# Reshaping a helical minibinder against a thioredoxin-like protein

Our target was a thioredoxin-like protein from Opisthokonta, the group that includes animals and fungi. The site was a largely helical surface, where exposed hydrophobic side chains sat among charged and polar ones, bordered by loops.

The target sequence, possibly one domain of a larger protein: MSYMLPHLHNGWQVDQAILSEEDRVLVIRFGHDWDPTCMKMDEVLYSIAEKVKNFTVIYLVDITEVPDFNKMYELYDPCTVMLFFRNKHIMIDLGTGNNNKINWPMEDKQEMIDVVETVYRGARKGRGLVVSPKDYSTKYRY

We began with this 64-residue binder, which faced the site with two helices: SREEIERLEALLREAERLLRKIERRLERARREGDRSSERSYAEKVARLRMYAAMFEEMLRRARQ

Co-folded model of the target and the binder:
Amino acid sequence: MSYMLPHLHNGWQVDQAILSEEDRVLVIRFGHDWDPTCMKMDEVLYSIAEKVKNFTVIYLVDITEVPDFNKMYELYDPCTVMLFFRNKHIMIDLGTGNNNKINWPMEDKQEMIDVVETVYRGARKGRGLVVSPKDYSTKYRY
Amino acid sequence: SREEIERLEALLREAERLLRKIERRLERARREGDRSSERSYAEKVARLRMYAAMFEEMLRRARQ
């Protein structure tokens, strides 16, 4: 439920959120609350928020309201989820060929939890790239 | 208004706090030769300086 998750409303707030969190993974969904793909993603993100709160913070960003990052992060998909740790964008190899973002609705709650946990464990060790526990290449291209 | 001034002062303090933190990380990345982190932190320092300058100007106008 998009309206149940916290939103960031300008570039300062996005940068502040990314730079302030020292011990948790920052998950940002870029898109629109009204977009069907975002709606599916936000339902999963909302459903896991309490379970992962000890190592994860989740924010939503409207890419029209906050256009500051659109070119930099190539936010041209209807829904983009990116993960950050201590000011670093953490890449994740999902087998899709795009390690920079999740741009499809990951509808399984446990799969999303596993991704966030994997990012958390790898990023805490200083890794900028982690490997997803599940390979999505057979589902989303190949 | 006084509420606006207090809000802007809090924003400026936070921007300056983050700037000091990220400047230290940038310095460390430079000493360690970590070019990827250096580029990332330098970009954030530039944006934080822009935010701080913006809050300072807004404060000057609010206090007039």

Every structure and change in binding here was predicted by a computer model, not observed in an experiment. Each mutant was built from, and compared with, the best design so far, which I'll call the reference.

## Lys21Glu

Lys21, on the binder's first helix, formed a salt bridge with target Glu22 and a hydrogen bond to the backbone of target Leu19. With glutamate there, the mutant scored below the reference. Both contacts were gone, and two negative charges now sat close together, probably repelling each other.

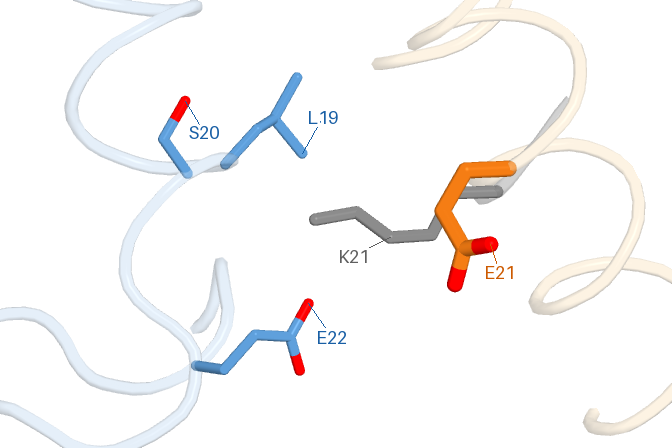
Binder Lys21Glu near target Leu19, Ser20 and Glu22, with the old side chain gray, the new one orange and target residues blue. Each close-up shows one of several predicted models, with close polar atoms joined by dashes; a bond that most other predictions lack is treated as absent in the text.

## Tyr41Phe

On the second helix, Tyr41 rested against target Asn87. Removing its hydroxyl left the modelled interaction about as strong as before. Phenylalanine touched target Asn87 and Lys88, and elsewhere binder Ile22 reached Asn87 and binder Tyr51 hydrogen-bonded to the backbone of target Trp12. The hydroxyl seemed dispensable, but with no net gain, tyrosine stayed.

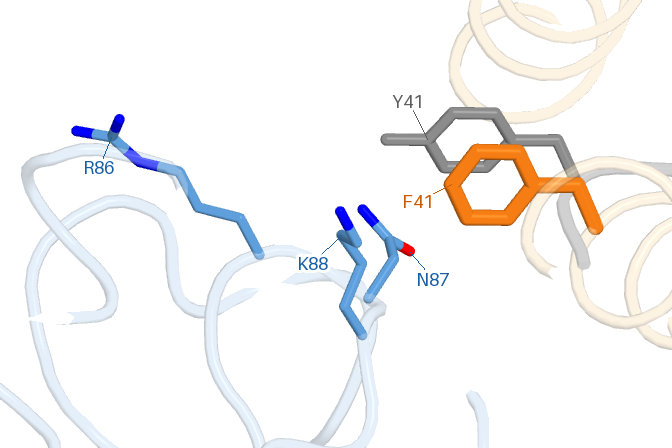
Binder Tyr41Phe beside target Arg86, Asn87 and Lys88.

## Ala15Trp

Ala15, in the first helix, lay against target Trp12. The tryptophan mutant scored far below the reference. The model could not place it reliably, so we have no new contacts to read, but a bulky indole probably could not fit where a methyl group had been.

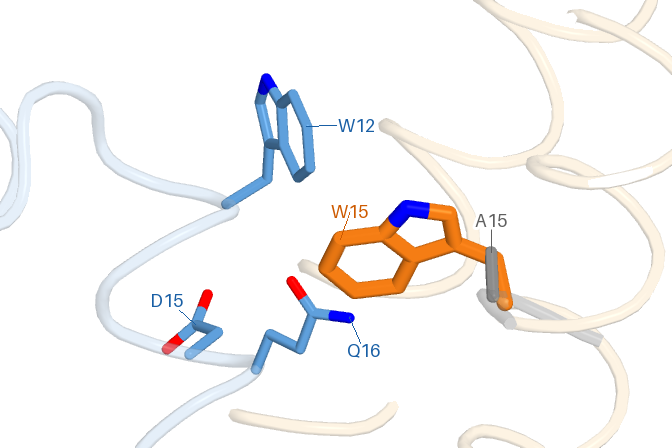
Binder Ala15Trp with target Trp12, Asp15 and Gln16.

## Leu48Pro

Leu48, in the second helix, made hydrophobic contact with target Leu19. Proline made the modelled interaction much weaker, and no dependable binding pose emerged. Losing leucine's packing may have been costly, and proline, lacking a backbone amide hydrogen, also tends to disrupt helices.

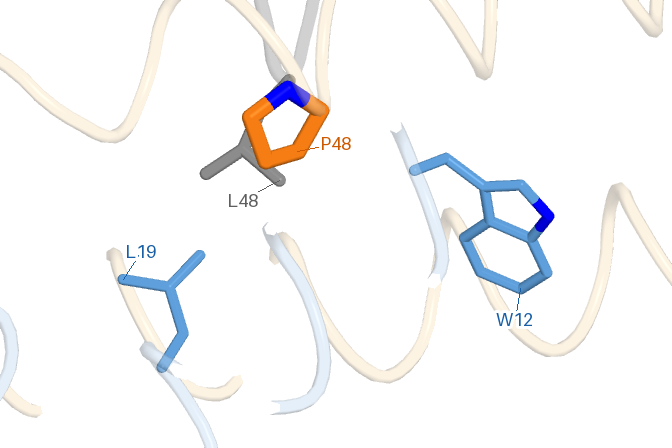
Binder Leu48Pro near target Trp12 and Leu19.

## Phe55Leu

Further along that helix, Phe55 leaned on target Trp12. Leucine put the mutant far below the reference, with its position on the target uncertain. Hydrophobicity alone was apparently insufficient, perhaps because the target's indole needed a broad, flat partner.

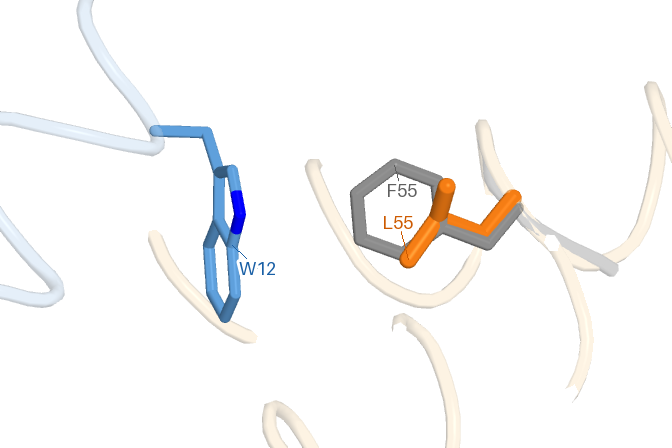
Binder Phe55Leu, overlaid on the reference pose, beside target Trp12.

## Lys44Trp

Lys44, on the second helix, formed a salt bridge with target Asp15 and touched target Leu19 and Asn87. With tryptophan, the modelled interaction got stronger, and this mutant became the reference.

The new ring lay across target Asp15, Ile18 and Leu19 and hydrogen-bonded to the backbone of Asn87. Binder Arg25 also gained a hydrogen bond to Asn87, while binder Leu18, Tyr41 and Tyr51 lost packing against target Trp12, Asn87 and Gly11, respectively. Covering hydrophobic surface while satisfying a backbone group plausibly outweighed those losses and the missing salt bridge.

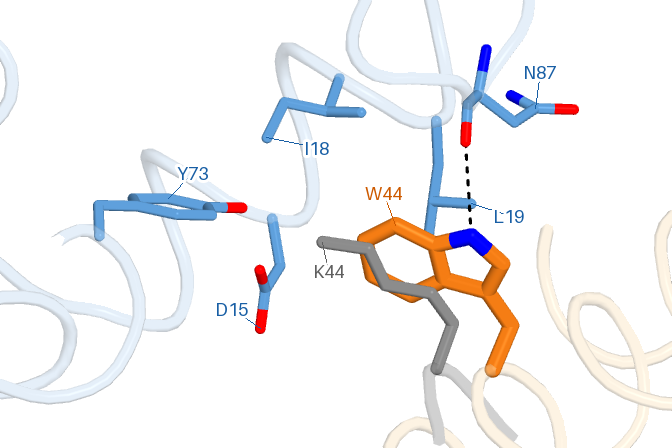
Binder Lys44Trp among target Asp15, Ile18, Leu19, Tyr73 and Asn87.

## Glu14Gln

In the new reference, first-helix Glu14 touched target Trp12 and Gln16 and hydrogen-bonded to the latter. Its neutral counterpart, glutamine, scored below it. Only the Trp12 contact survived, suggesting that a carboxylate suited the neighbourhood of Gln16 better than an amide.

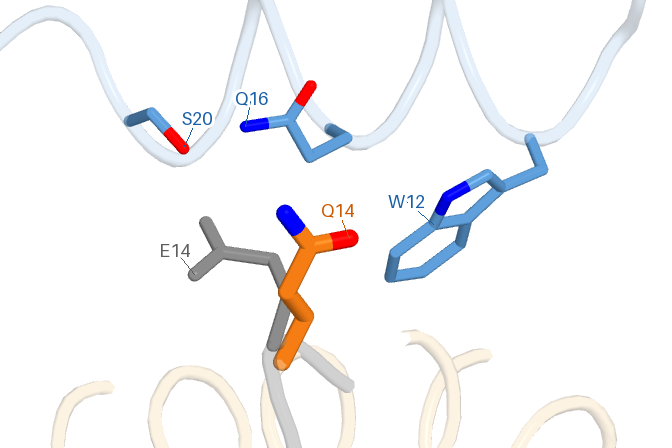
Binder Glu14Gln with target Trp12, Gln16 and Ser20.

## Leu48Arg

Now back to binder Leu48, still against target Leu19. Arginine weakened the modelled interaction greatly and left no trustworthy pose. Burying a charge against a leucine is expensive, so this result, together with proline's, pointed to a need for a nonpolar, helix-friendly side chain.

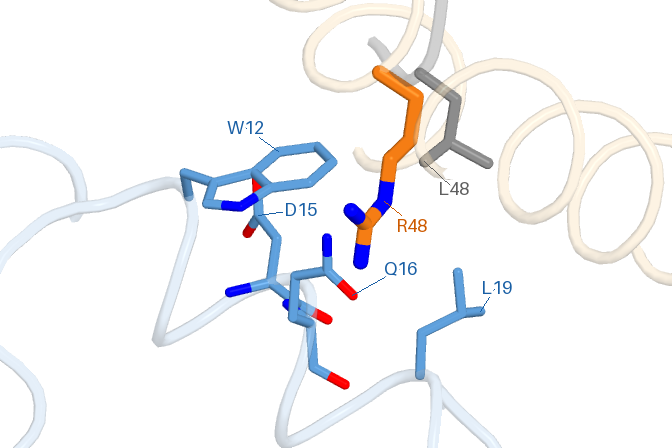
Binder Leu48Arg near target Trp12, Asp15, Gln16 and Leu19.

## Arg47Met

Arg47, on the second helix, held the remaining salt bridge to target Asp15. The methionine mutant scored below the reference. It only grazed Asp15, and although binder Trp44 gained packing against target Asn87, that apparently could not make up for the lost charge pair.

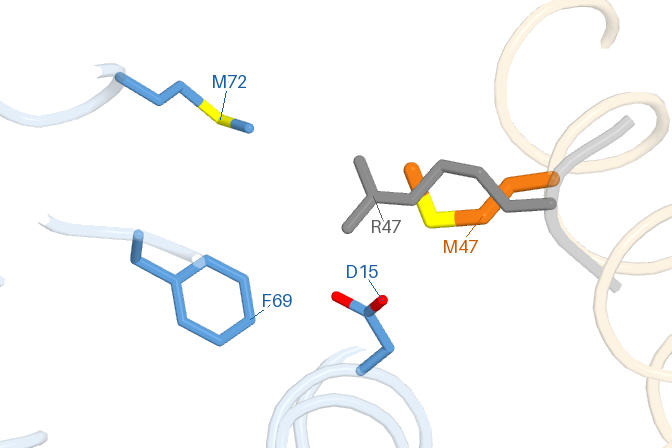
Binder Arg47Met with target Asp15, Phe69 and Met72.

## Phe55Leu with Trp44 in place

Binder Phe55 still contacted target Trp12 when leucine was tried in this newer background. The modelled interaction became much weaker, again without a reliable pose. Trp44 had evidently not removed the need for a ring here.

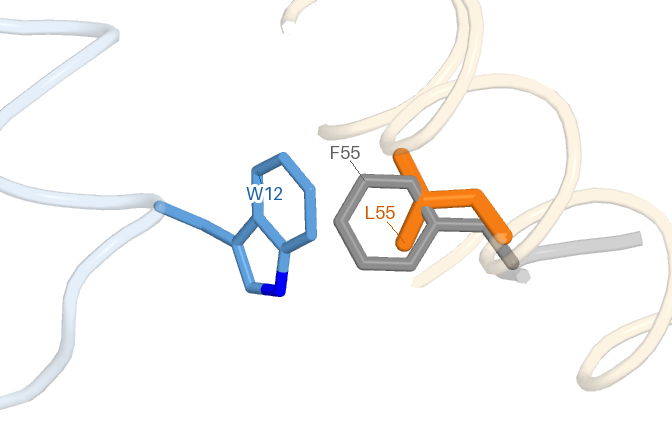
Binder Phe55Leu next to target Trp12.

## Arg25Lys

Arg25, on the first helix, formed a salt bridge with target Glu22 and a hydrogen bond to target Asn87. Lysine scored far above the reference and was carried forward alongside Trp44. Yet it made the same two interactions. Its shorter side chain may have fitted between those loop residues more comfortably, but the contacts did not explain so large a gain.

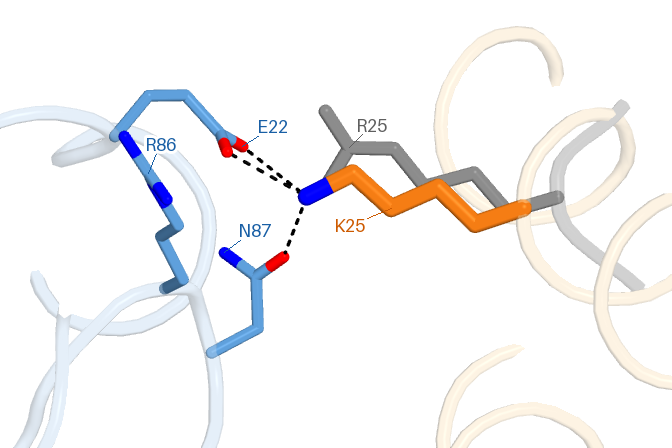
Binder Arg25Lys near target Glu22, Arg86 and Asn87.

## Tyr41Phe with Trp44 and Lys25 in place

By now, binder Tyr41 only brushed target Arg86, Asn87 and Lys88. Phenylalanine scored level with the reference and was not kept. It made faint contact with Asn87 and Lys88, as we might expect of a peripheral position.

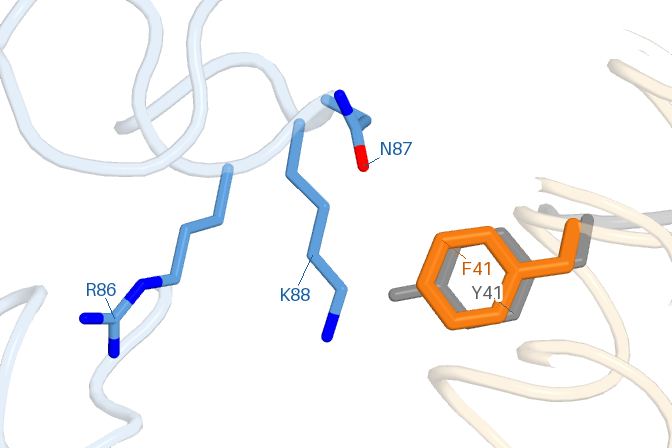
Binder Tyr41Phe alongside target Arg86, Asn87 and Lys88.

## Ile22Pro

Ile22, in the first helix, pressed against target Leu19. With proline, the mutant fell far below the reference. Proline hardly reached Leu19, binder Lys21 lost its hydrogen bond to that residue's backbone, and binder Lys25 lost both its partners. Binder Leu18 and Tyr51 regained contact with target Trp12 and Gly11, respectively. A distorted helix, pulling the neighbouring lysines out of position, would account for the drop.

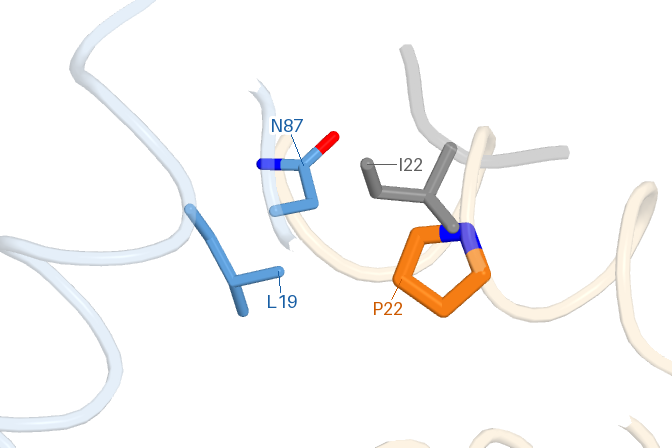
Binder Ile22Pro with target Leu19 and Asn87.

## Glu14Asp

Binder Glu14, touching target Trp12 and hydrogen-bonded to target Gln16, was next shortened to aspartate. The modelled interaction was essentially unchanged, so glutamate stayed. Aspartate kept the hydrogen bond but gave up the packing, and binder Leu11 lost contact with Trp12. Set beside glutamine, this suggested that charge mattered more than length.

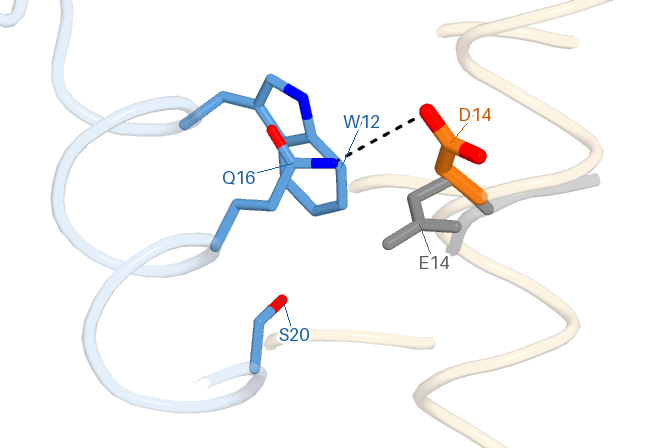
Binder Glu14Asp near target Trp12, Gln16 and Ser20.

## Leu11Asn

Leu11, early in the first helix, lay against target Trp12. Asparagine scored about even with the reference and was not adopted. It both touched and hydrogen-bonded to Trp12, while binder Glu14 lost its hydrogen bond to target Gln16. This position did not seem to require a hydrophobic side chain.

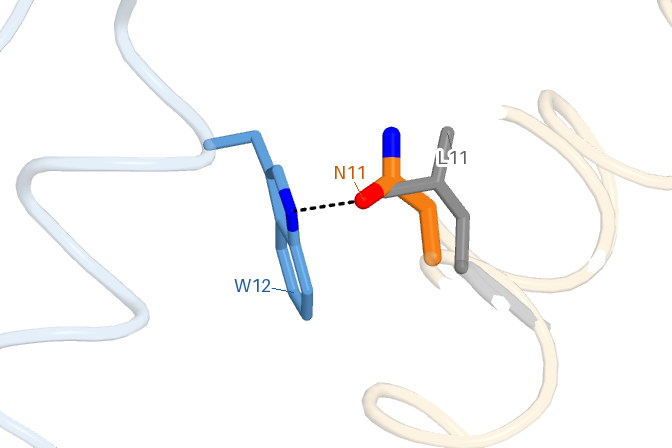
Binder Leu11Asn beside target Trp12.

## Phe55Trp

Binder Phe55, against target Trp12, was then enlarged to tryptophan. The modelled interaction held steady, and phenylalanine remained. The larger ring still met Trp12, and binder Leu48 now reached it too. Either aromatic served where leucine had not, supporting the idea that a flat ring mattered.

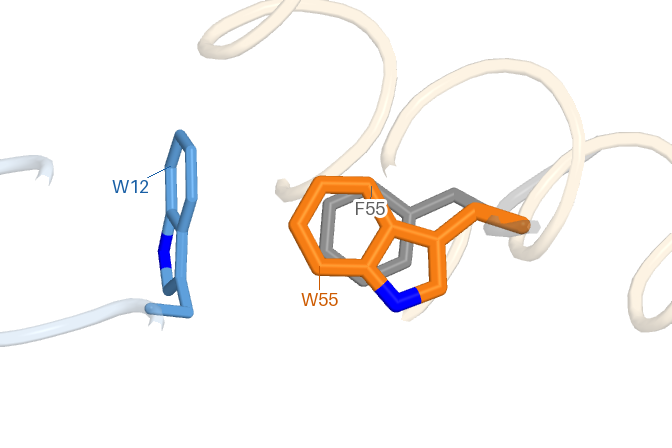
Binder Phe55Trp against target Trp12.

## Leu11Ala

Trimming binder Leu11 to alanine tested its contact with target Trp12. The mutant scored much like the reference, which stayed in place. Alanine scarcely touched Trp12, so that packing probably contributed little. Binder Glu14 again lost its hydrogen bond to target Gln16 at no clear cost, a caution against blaming that bond alone for the Glu14Gln result.

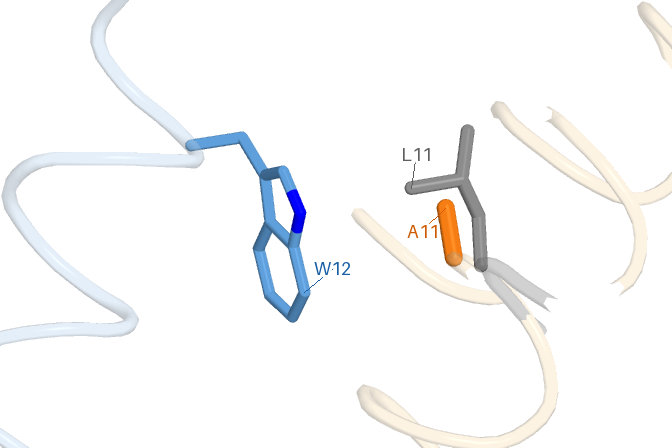
Binder Leu11Ala near target Trp12.

## Leu18Lys

Leu18, midway along the first helix, nestled against target Gln16 and Leu19. Lysine made the modelled interaction far weaker. It hydrogen-bonded to target Gln16 and Ser20 and touched Leu19 and Ser20, while binder Lys21 gained packing against target Glu22 and binder Glu14 lost its bond to Gln16. The new hydrogen bonds probably could not repay the cost of partly burying a charge beside Leu19.

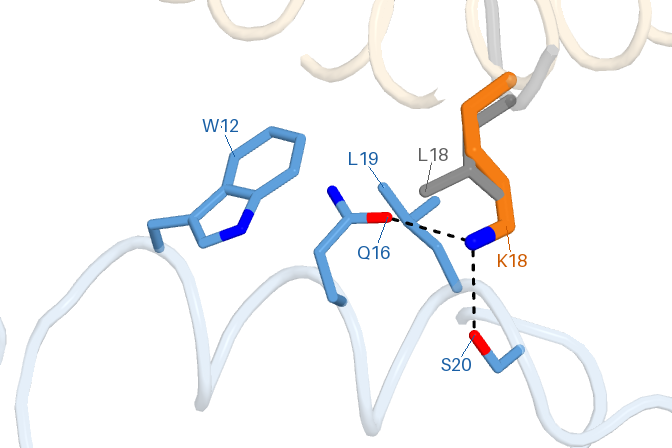
Binder Leu18Lys among target Trp12, Gln16, Leu19 and Ser20.

## What this target wants

The best design carried Lys44Trp and Arg25Lys. It scored far above the starting binder, with a confidently predicted interface.

Its sequence was: SREEIERLEALLREAERLLRKIERKLERARREGDRSSERSYAEWVARLRMYAAMFEEMLRRARQ

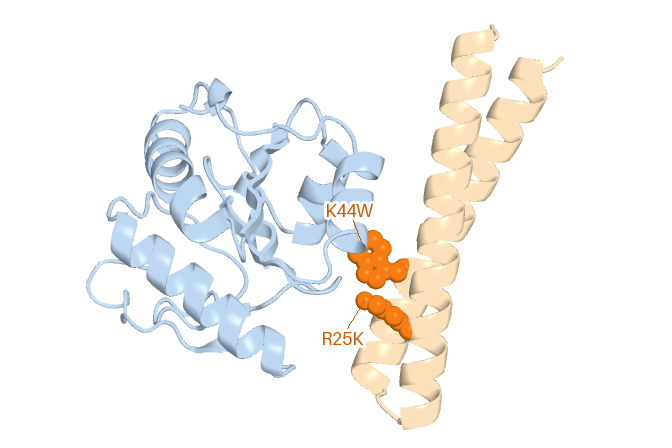
The whole final complex, with the target pale blue, the binder pale orange and the substituted side chains as orange spheres.

The predictions favored hydrophobic cover for two target residues. Around Leu19, they favored nonpolar side chains at binder positions 18, 22 and 48, plus tryptophan at 44, which also reached the backbone of target Asn87. Against target Trp12, they favored an aromatic ring at binder position 55 and small alanine over tryptophan at 15.

Around that core, they favored positive charges at binder positions 21 and 25 for target Glu22, with lysine preferred at 25, arginine at 47 for target Asp15, and an acidic residue at 14 near target Gln16. Binder positions 11 and 41 tolerated the changes tried. Binder Tyr51, hydrogen-bonded to target Asp15, and binder Ser37, hydrogen-bonded to target Lys88, were never varied.

So, for stronger predicted binding, avoid proline in the contacting helices, charges against target Leu19, an acid facing target Glu22, extra bulk at binder position 15 and loss of the ring at 55.